Student: The target is a DUF2384 domain-containing protein from Geobacteraceae: MSEDTRKEIFDAWGLTNDQRCRLLGLSPGSRASINEYATGKRPLPMKPDIVARTLHIATIYEILHASNLKRPDLADKWPTTPSIDLNGNRPVDLMQSLEMLARIRRWMESMSAY

The starting design is a 92-residue minibinder: MLEEKLEKAVKYLKEFGEVDLIKIWVPGGYVLNFYKEKDENDEEPKLIIALQKIEKGKVLEIVEEVSIEEISPELLQEFFEKKKKILEKEKQ

Predicted starting complex, target first:
Amino acid sequence: MSEDTRKEIFDAWGLTNDQRCRLLGLSPGSRASINEYATGKRPLPMKPDIVARTLHIATIYEILHASNLKRPDLADKWPTTPSIDLNGNRPVDLMQSLEMLARIRRWMESMSAY
Amino acid sequence: MLEEKLEKAVKYLKEFGEVDLIKIWVPGGYVLNFYKEKDENDEEPKLIIALQKIEKGKVLEIVEEVSIEEISPELLQEFFEKKKKILEKEKQ
Repeated sequence: MSEDTRKEIFDAWGLTNDQRCRLLGLSPGSRASINEYATGKRPLPMKPDIVARTLHIATIYEILHASNLKRPDLADKWPTTPSIDLNGNRPVDLMQSLEMLARIRRWMESMSAY
Repeated sequence: MLEEKLEKAVKYLKEFGEVDLIKIWVPGGYVLNFYKEKDENDEEPKLIIALQKIEKGKVLEIVEEVSIEEISPELLQEFFEKKKKILEKEKQ
């Protein structure tokens, strides 16, 4: 997944720079580093866990847009909207945990009936 | 259980007037979306219930407008079962 594609997904979801870094598994030591990762000005480290997070995020994005045929804007609201399926939690808050990010991706794939 | 999720959805729709989206994922490739829709020609928001079936990258959808005053968990369960049968008959 390219830096431009990652930024477009995070822009569509309306995520803060801190949320973007947490979803990617990054712990930058300064506000400037946070901004550079969040905007794609700094390339991601090619670590397996960071690569896995980007793949989970892309899959979740694709399934969300398939689940809102006429309202893609509503697909983009799901990560920041409290979810009945997730016991009232916002998906983005749970997705900061790698375990929960992977569980949400697997759950959404299973619900998509392939 | 879908029944419990529908009870919560009805509660949210009746108690929280600014709910933009309620989405419920149902096993078998179904998604229920509840949302309000404003039209420039319609001055009052409509409550929209959309049932989607997602299968092999294809999406089928049935949409219905409903009255918030008339919704109940039982009505939504009945809507789901009835429209699910229609979607199953429309296989591609």

How does it sit?

Tutor: Every structure and outcome here is computed, with nothing measured in a lab. The binder lays its strands against the target's helices and loops. Its W25 nestles among target I63, S67, D85, W107, M108 and M111, while its first helix covers target I84. Binder K23, N33 and Q52 hydrogen-bond to target S67, and binder K5, D20 and E61 form salt bridges with target D85, K77 and K70, respectively.

Student: What does V26A/K36I/E55D do?

Tutor: It comes out far behind the starting design in the prediction. Binder position 26 still grazes target M111, 36 has no steady partner, and 55 shifts from brushing target A113 to Y114. However, binder W25 loses target I63 and S67, and binder P27 loses target M111. Shrinking the valine between them may loosen both, though that substitution is not isolated.

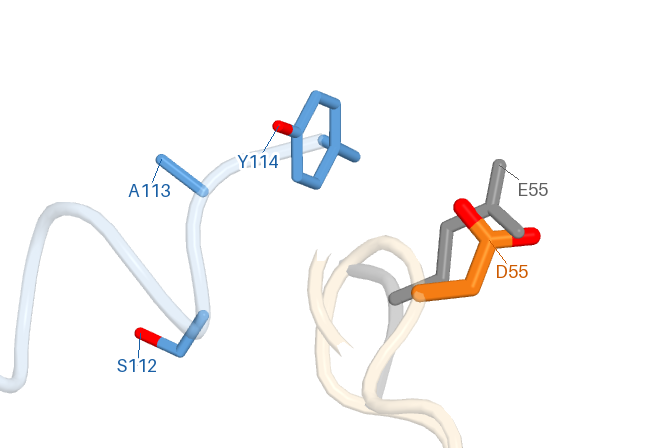
Binder E55D near target S112, A113 and Y114, with the old side chain gray, the new one orange and target residues blue. Dashes in these pictures mark polar contacts in a single prediction; the text goes by what most predictions agree on, which may be fewer bonds.

Student: And I22D/K36R/E61S?

Tutor: By the model, it is much less likely to bind than the start, and it has no reliable placement. It removes the salt bridge to target K70 and puts a charge where isoleucine brushes target I84. Either could matter.

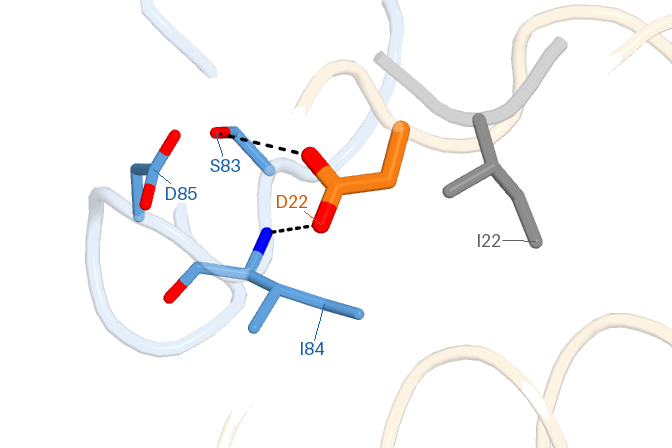
Binder I22D beside target S83, I84 and D85.

Student: How about W25Y/Q52W/V59F?

Tutor: This mutant falls far behind in the prediction, and its position on the target is uncertain. Tyrosine may fill the tryptophan's pocket poorly, while larger rings might crowd target S67 and L69.

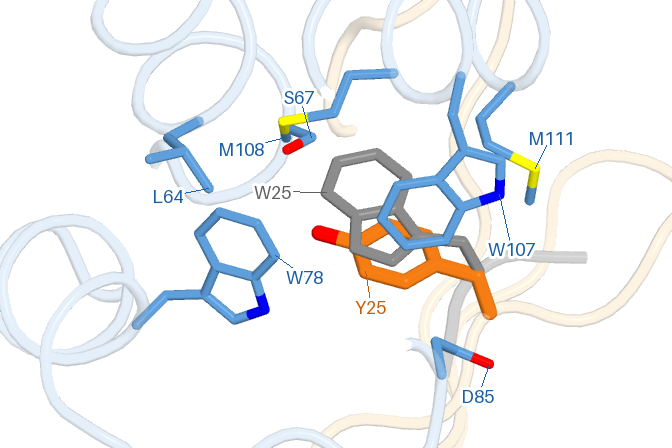
Binder W25Y among target residues including S67, D85, W107 and M111.

Student: What happens with I24Y/Y35E/K56L?

Tutor: Binding is much less likely, by the model. Binder Y35 gives up the ring that rests on target R71 and L74, and the lysine against target Y114 is replaced. Without a dependable structure, the new contacts are unknown.

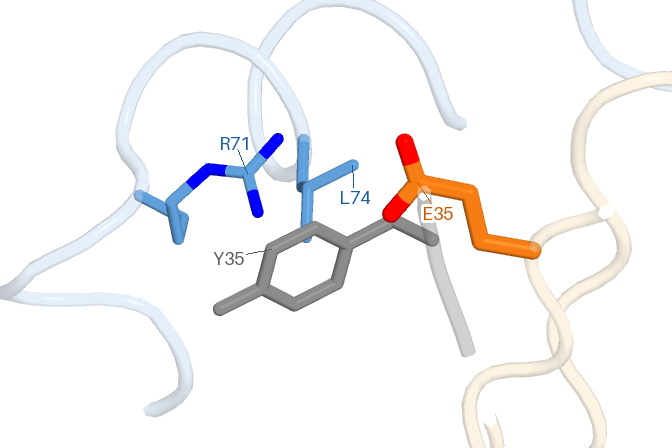
Binder Y35E with target R71 and L74.

Student: What about E7K/V19D/K23E?

Tutor: The prediction puts it far behind, with no trustworthy arrangement. Of the original residues, only binder K23 has steady contacts, hydrogen-bonding to target S67 and N68 and leaning on W78. With three charges changing together, the cause stays open.

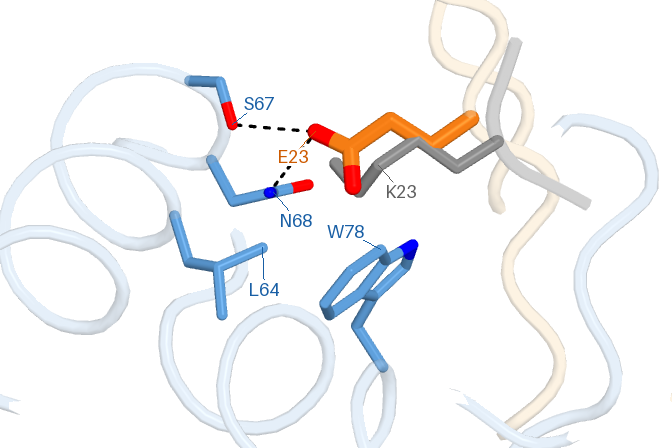
Binder K23E with target L64, S67, N68 and W78.

Student: And D20N alone?

Tutor: It is far less likely to bind, by the model. Asparagine keeps aspartate's size but drops its charge, and the salt bridge to target K77 disappears without replacement. Binder K5 also stops packing against target D85. This suggests that a negative charge near target K77 matters.

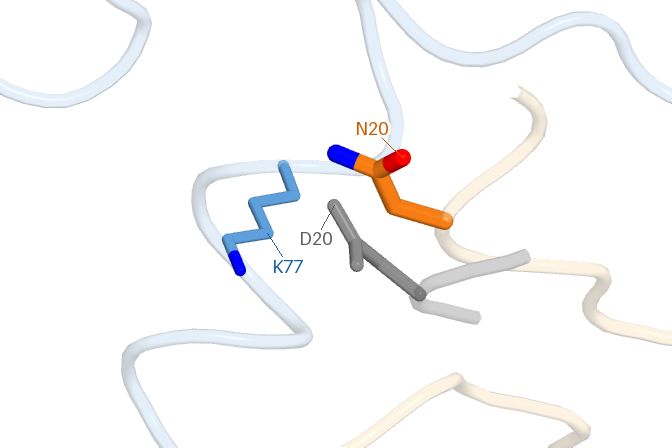
Binder D20N with target K77.

Student: How does I24E/K36F/V59A fare?

Tutor: It lands far behind in the prediction and cannot be placed with confidence. Alanine may be too short to reach target L69 as valine does, and binder E24 could repel nearby target D85.

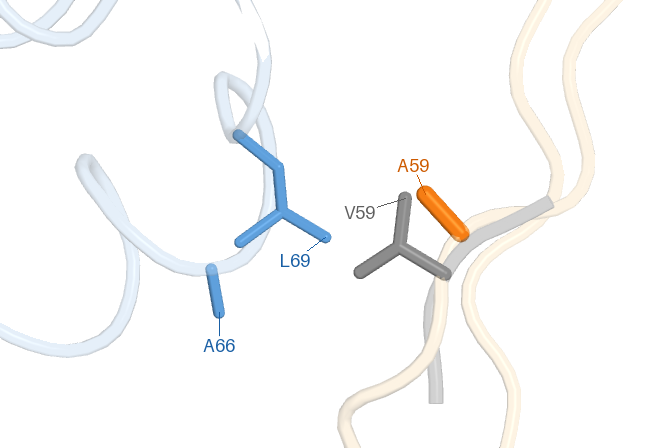
Binder V59A near target A66 and L69.

Student: What comes of Y12I/V26A/Y35N?

Tutor: The model makes it much less likely to bind and offers no convincing complex. It loses one aromatic ring against target I84 and another against target R71 and L74, so reduced packing is a plausible cause.

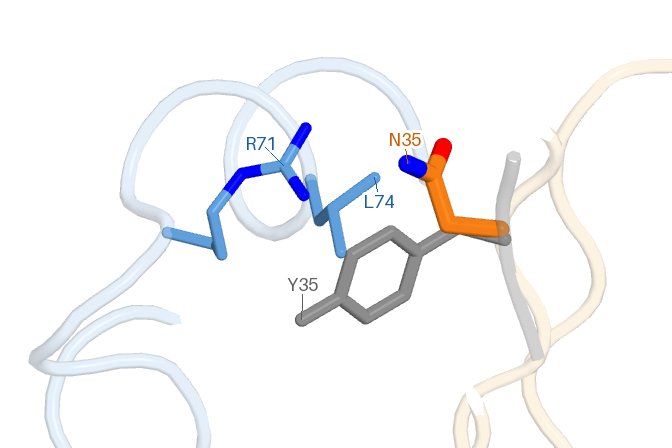
Binder Y35N beside target R71 and L74.

Student: And K5Y/Q52R/E61R?

Tutor: It comes out far behind in the prediction, so the start remains the running best. No reliable pose emerges. The substitutions remove the charges that pair with target D85 and K70, and two new arginines near the positive K70 may add repulsion.

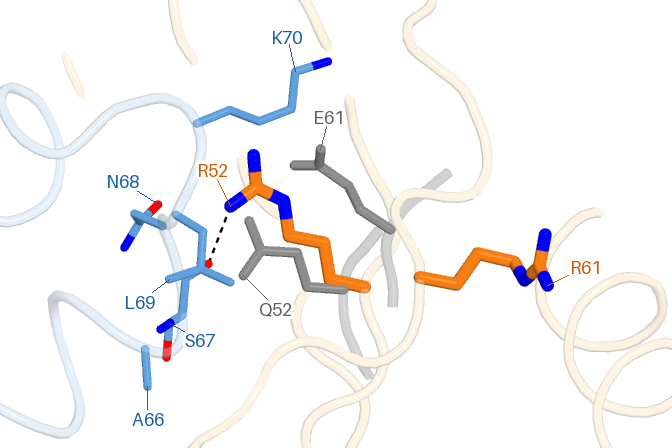
Binder Q52R/E61R along target A66 through K70.

Student: What does Q52I do by itself?

Tutor: It comes out ahead in the prediction and becomes the running best. Glutamine's hydrogen bond to the backbone of target S67 goes, but isoleucine still lies against that residue. A compact nonpolar side chain seems to suit this spot, perhaps because it sheds water more cheaply than an amide.

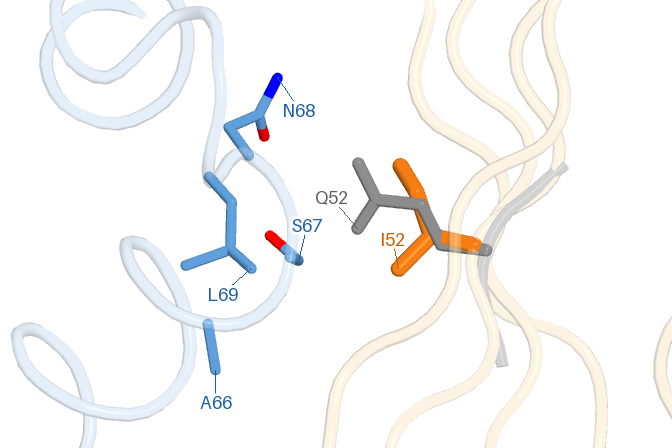
Binder Q52I with target A66, S67, N68 and L69.

Student: On top of that, what about Y12W/V19D/E55N?

Tutor: This mutant is more likely to bind, by the model, and all three substitutions carry forward. Binder W12 keeps target I84 and also reaches P82. Binder D19 and N55 now graze target K77 and Y114, respectively. The broader ring and added negative charge may outweigh two losses: binder W25's packing against target D85, and binder G29's backbone hydrogen bond with target M111.

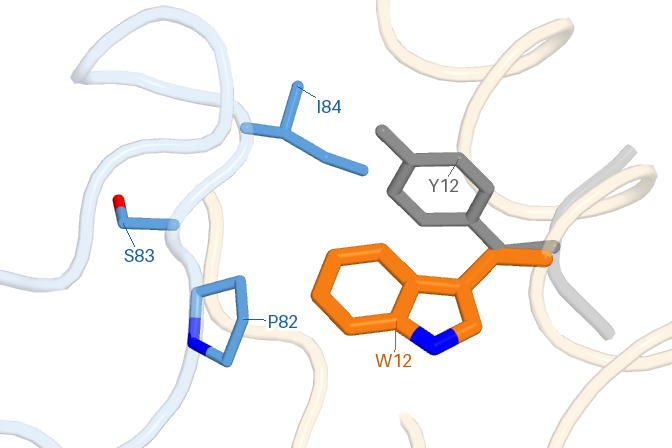
Binder Y12W beside target P82, S83 and I84.

Student: And N33Q/N55H/V59T?

Tutor: It moves ahead in the prediction, becoming the running best. Binder position 33 trades a hydrogen bond to target S67's backbone for one to N68, and meets target L74. Binder T59, shaped like valine but bearing a hydroxyl, keeps target L69 and bonds to A66's backbone. Binder H55 only brushes target Y114.

Elsewhere, binder D19 gains a backbone hydrogen bond to target K77, and binder L21 settles against target K77 and W78, while some contacts with target S67 and R71 go. No single substitution can take the credit.

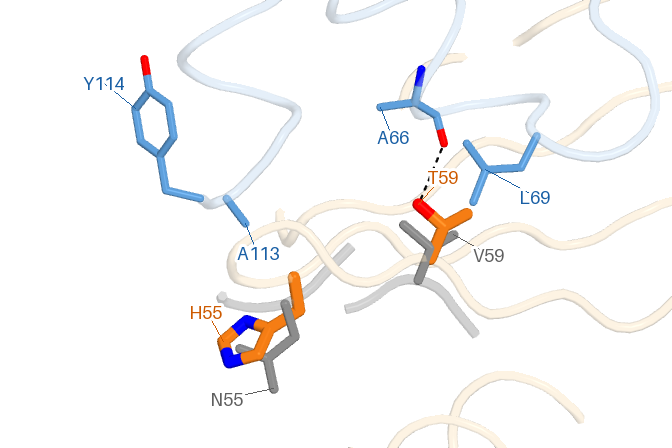
Binder V59T/N55H with target A66, L69, A113 and Y114.

Student: What about I52E?

Tutor: It is less likely to bind than the running best, by the model. Glutamate keeps the packing against target S67 and adds hydrogen bonds to it and to N68's backbone. Yet binder L21, I22 and W25 lose their packing against target W78, I84 and S67, respectively. Partly burying a charge may cost more than the new bonds repay.

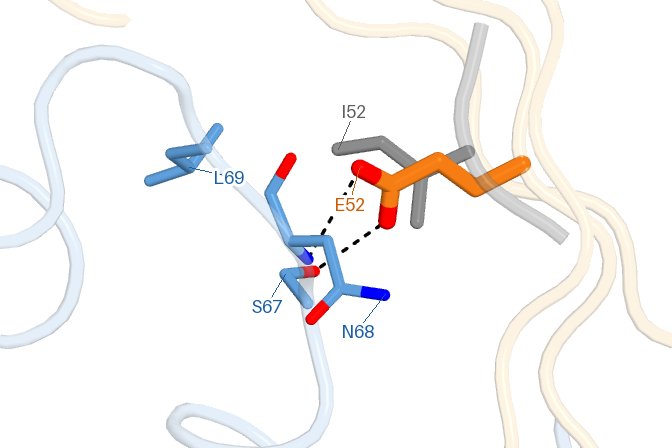
Binder I52E with target S67, N68 and L69.

Student: How does E3K/I68R/P73L compare?

Tutor: It comes out about level in the prediction and is not kept. None of these binder positions steadily touches the target before or after, which may explain why. Elsewhere, binder W12 gains target G88, while binder L21 and I22 lose target W78 and I84.

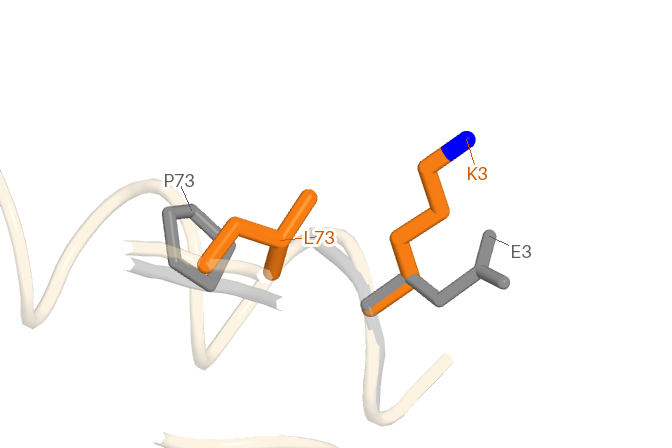
Binder E3K/P73L, with no target residue close enough to draw.

Student: And A9I/I54R/K56S?

Tutor: By the model, binding is far less likely, and the complex is too uncertain to read. A long, charged arginine may fit badly where isoleucine meets target A66 and S67. Serine might also fall short of target Y114, and binder I9 could crowd target I84.

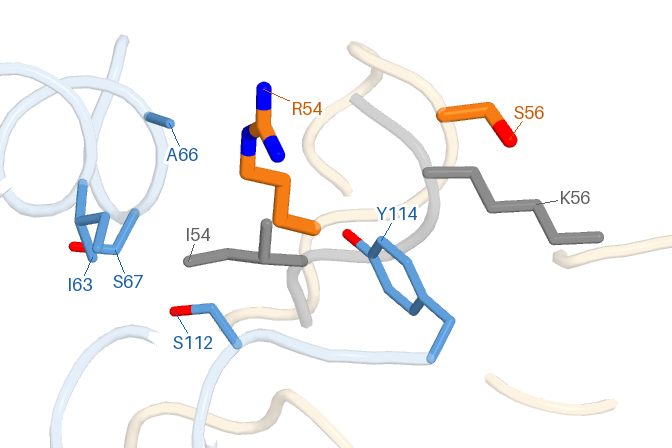
Binder I54R/K56S with target I63, A66, S67, S112 and Y114.

Student: What happens with K23N/W25H/G29N?

Tutor: It drops far behind the running best in the prediction, and the binder shifts. Binder H25 hydrogen-bonds to target D85 and W107 and still packs against W107 and M111, but no longer against I63, L64, S67, D85 or M108. Binder N23 loses the bonds to target S67 and N68, and binder N29 bonds to target S110 instead of M111. Binder D19 leaves target K77 for R71, close to the like-charged target D73. An underfilled pocket may contribute to the slide.

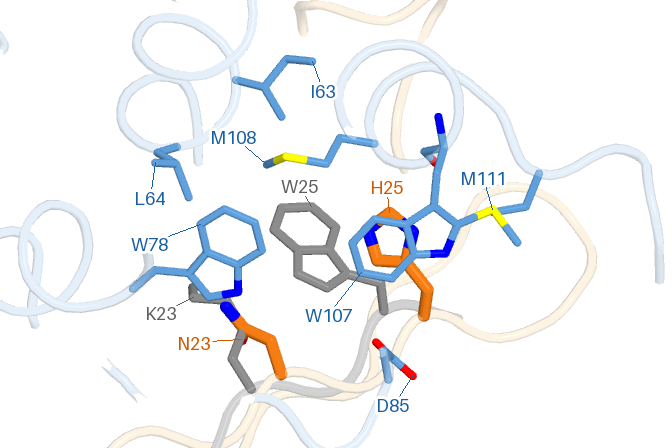
Binder W25H/K23N among target residues including I63, W78, D85, W107 and M111.

Student: And K23E/V31I/K53R?

Tutor: The prediction puts it ahead, making it the running best. Binder E23 gives up lysine's hydrogen bonds but stays against target W78. Binder I31 only skims target S67, and binder R53 has no steady partner, so local contacts don't explain the gain.

Farther off, binder G28, Y35 and I54 gain contacts with target Y114, R71 and S112, while binder L21, I22 and G29 lose theirs with target L74, I84 and M111. Both K23E and V19D also appear in E7K/V19D/K23E, so a losing mutant need not condemn each of its substitutions.

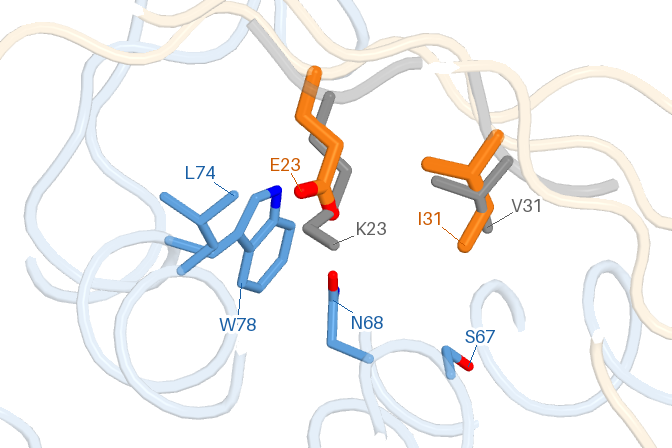
Binder K23E/V31I with target S67, N68, L74 and W78.

Student: Which design is best overall?

Tutor: That last one, which comes out far ahead of the start in the prediction, with a confidently modelled interface. It carries Y12W/V19D/K23E/V31I/N33Q/Q52I/K53R/E55H/V59T.

Its sequence is: MLEEKLEKAVKWLKEFGEDDLIEIWVPGGYILQFYKEKDENDEEPKLIIALIRIHKGKTLEIVEEVSIEEISPELLQEFFEKKKKILEKEKQ

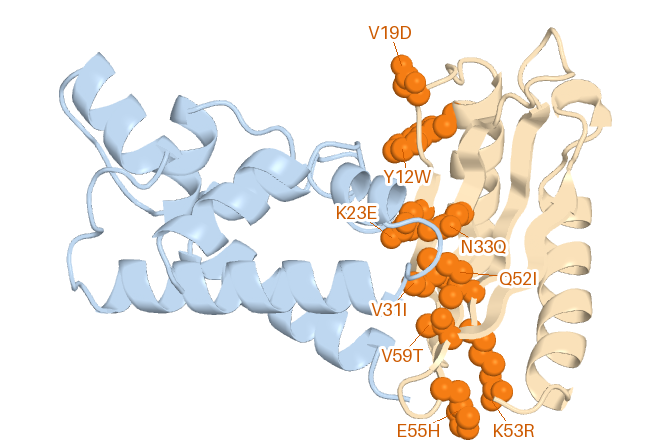
The final complex, with the target pale blue, the binder pale orange and side chains that differ from the start as orange spheres.

Student: So what does this target want from a binder?

Tutor: The predictions favor a large aromatic anchor, binder W25, among target I63, S67, W107, M108 and M111. They also favor rings at binder 12, over target P82 and I84, and at binder 35, against target R71 and L74. Binder L21 covers target K77 and W78, and binder K5 pairs with target D85. Binder Q33, bonding to target N68, a nonpolar I54 and a small polar T59 complete the favored design, though none of these is isolated by a mutant.

The clearest evidence comes from single substitutions: an acid at binder 20, at least in the starting design, and isoleucine over glutamine or glutamate at binder 52. The predictions argue against neutralizing the former or charging the latter just to add hydrogen bonds. More tentatively, they argue against shrinking the aromatic side chains, putting arginine at binder 54, or removing binder E61 from beside target K70.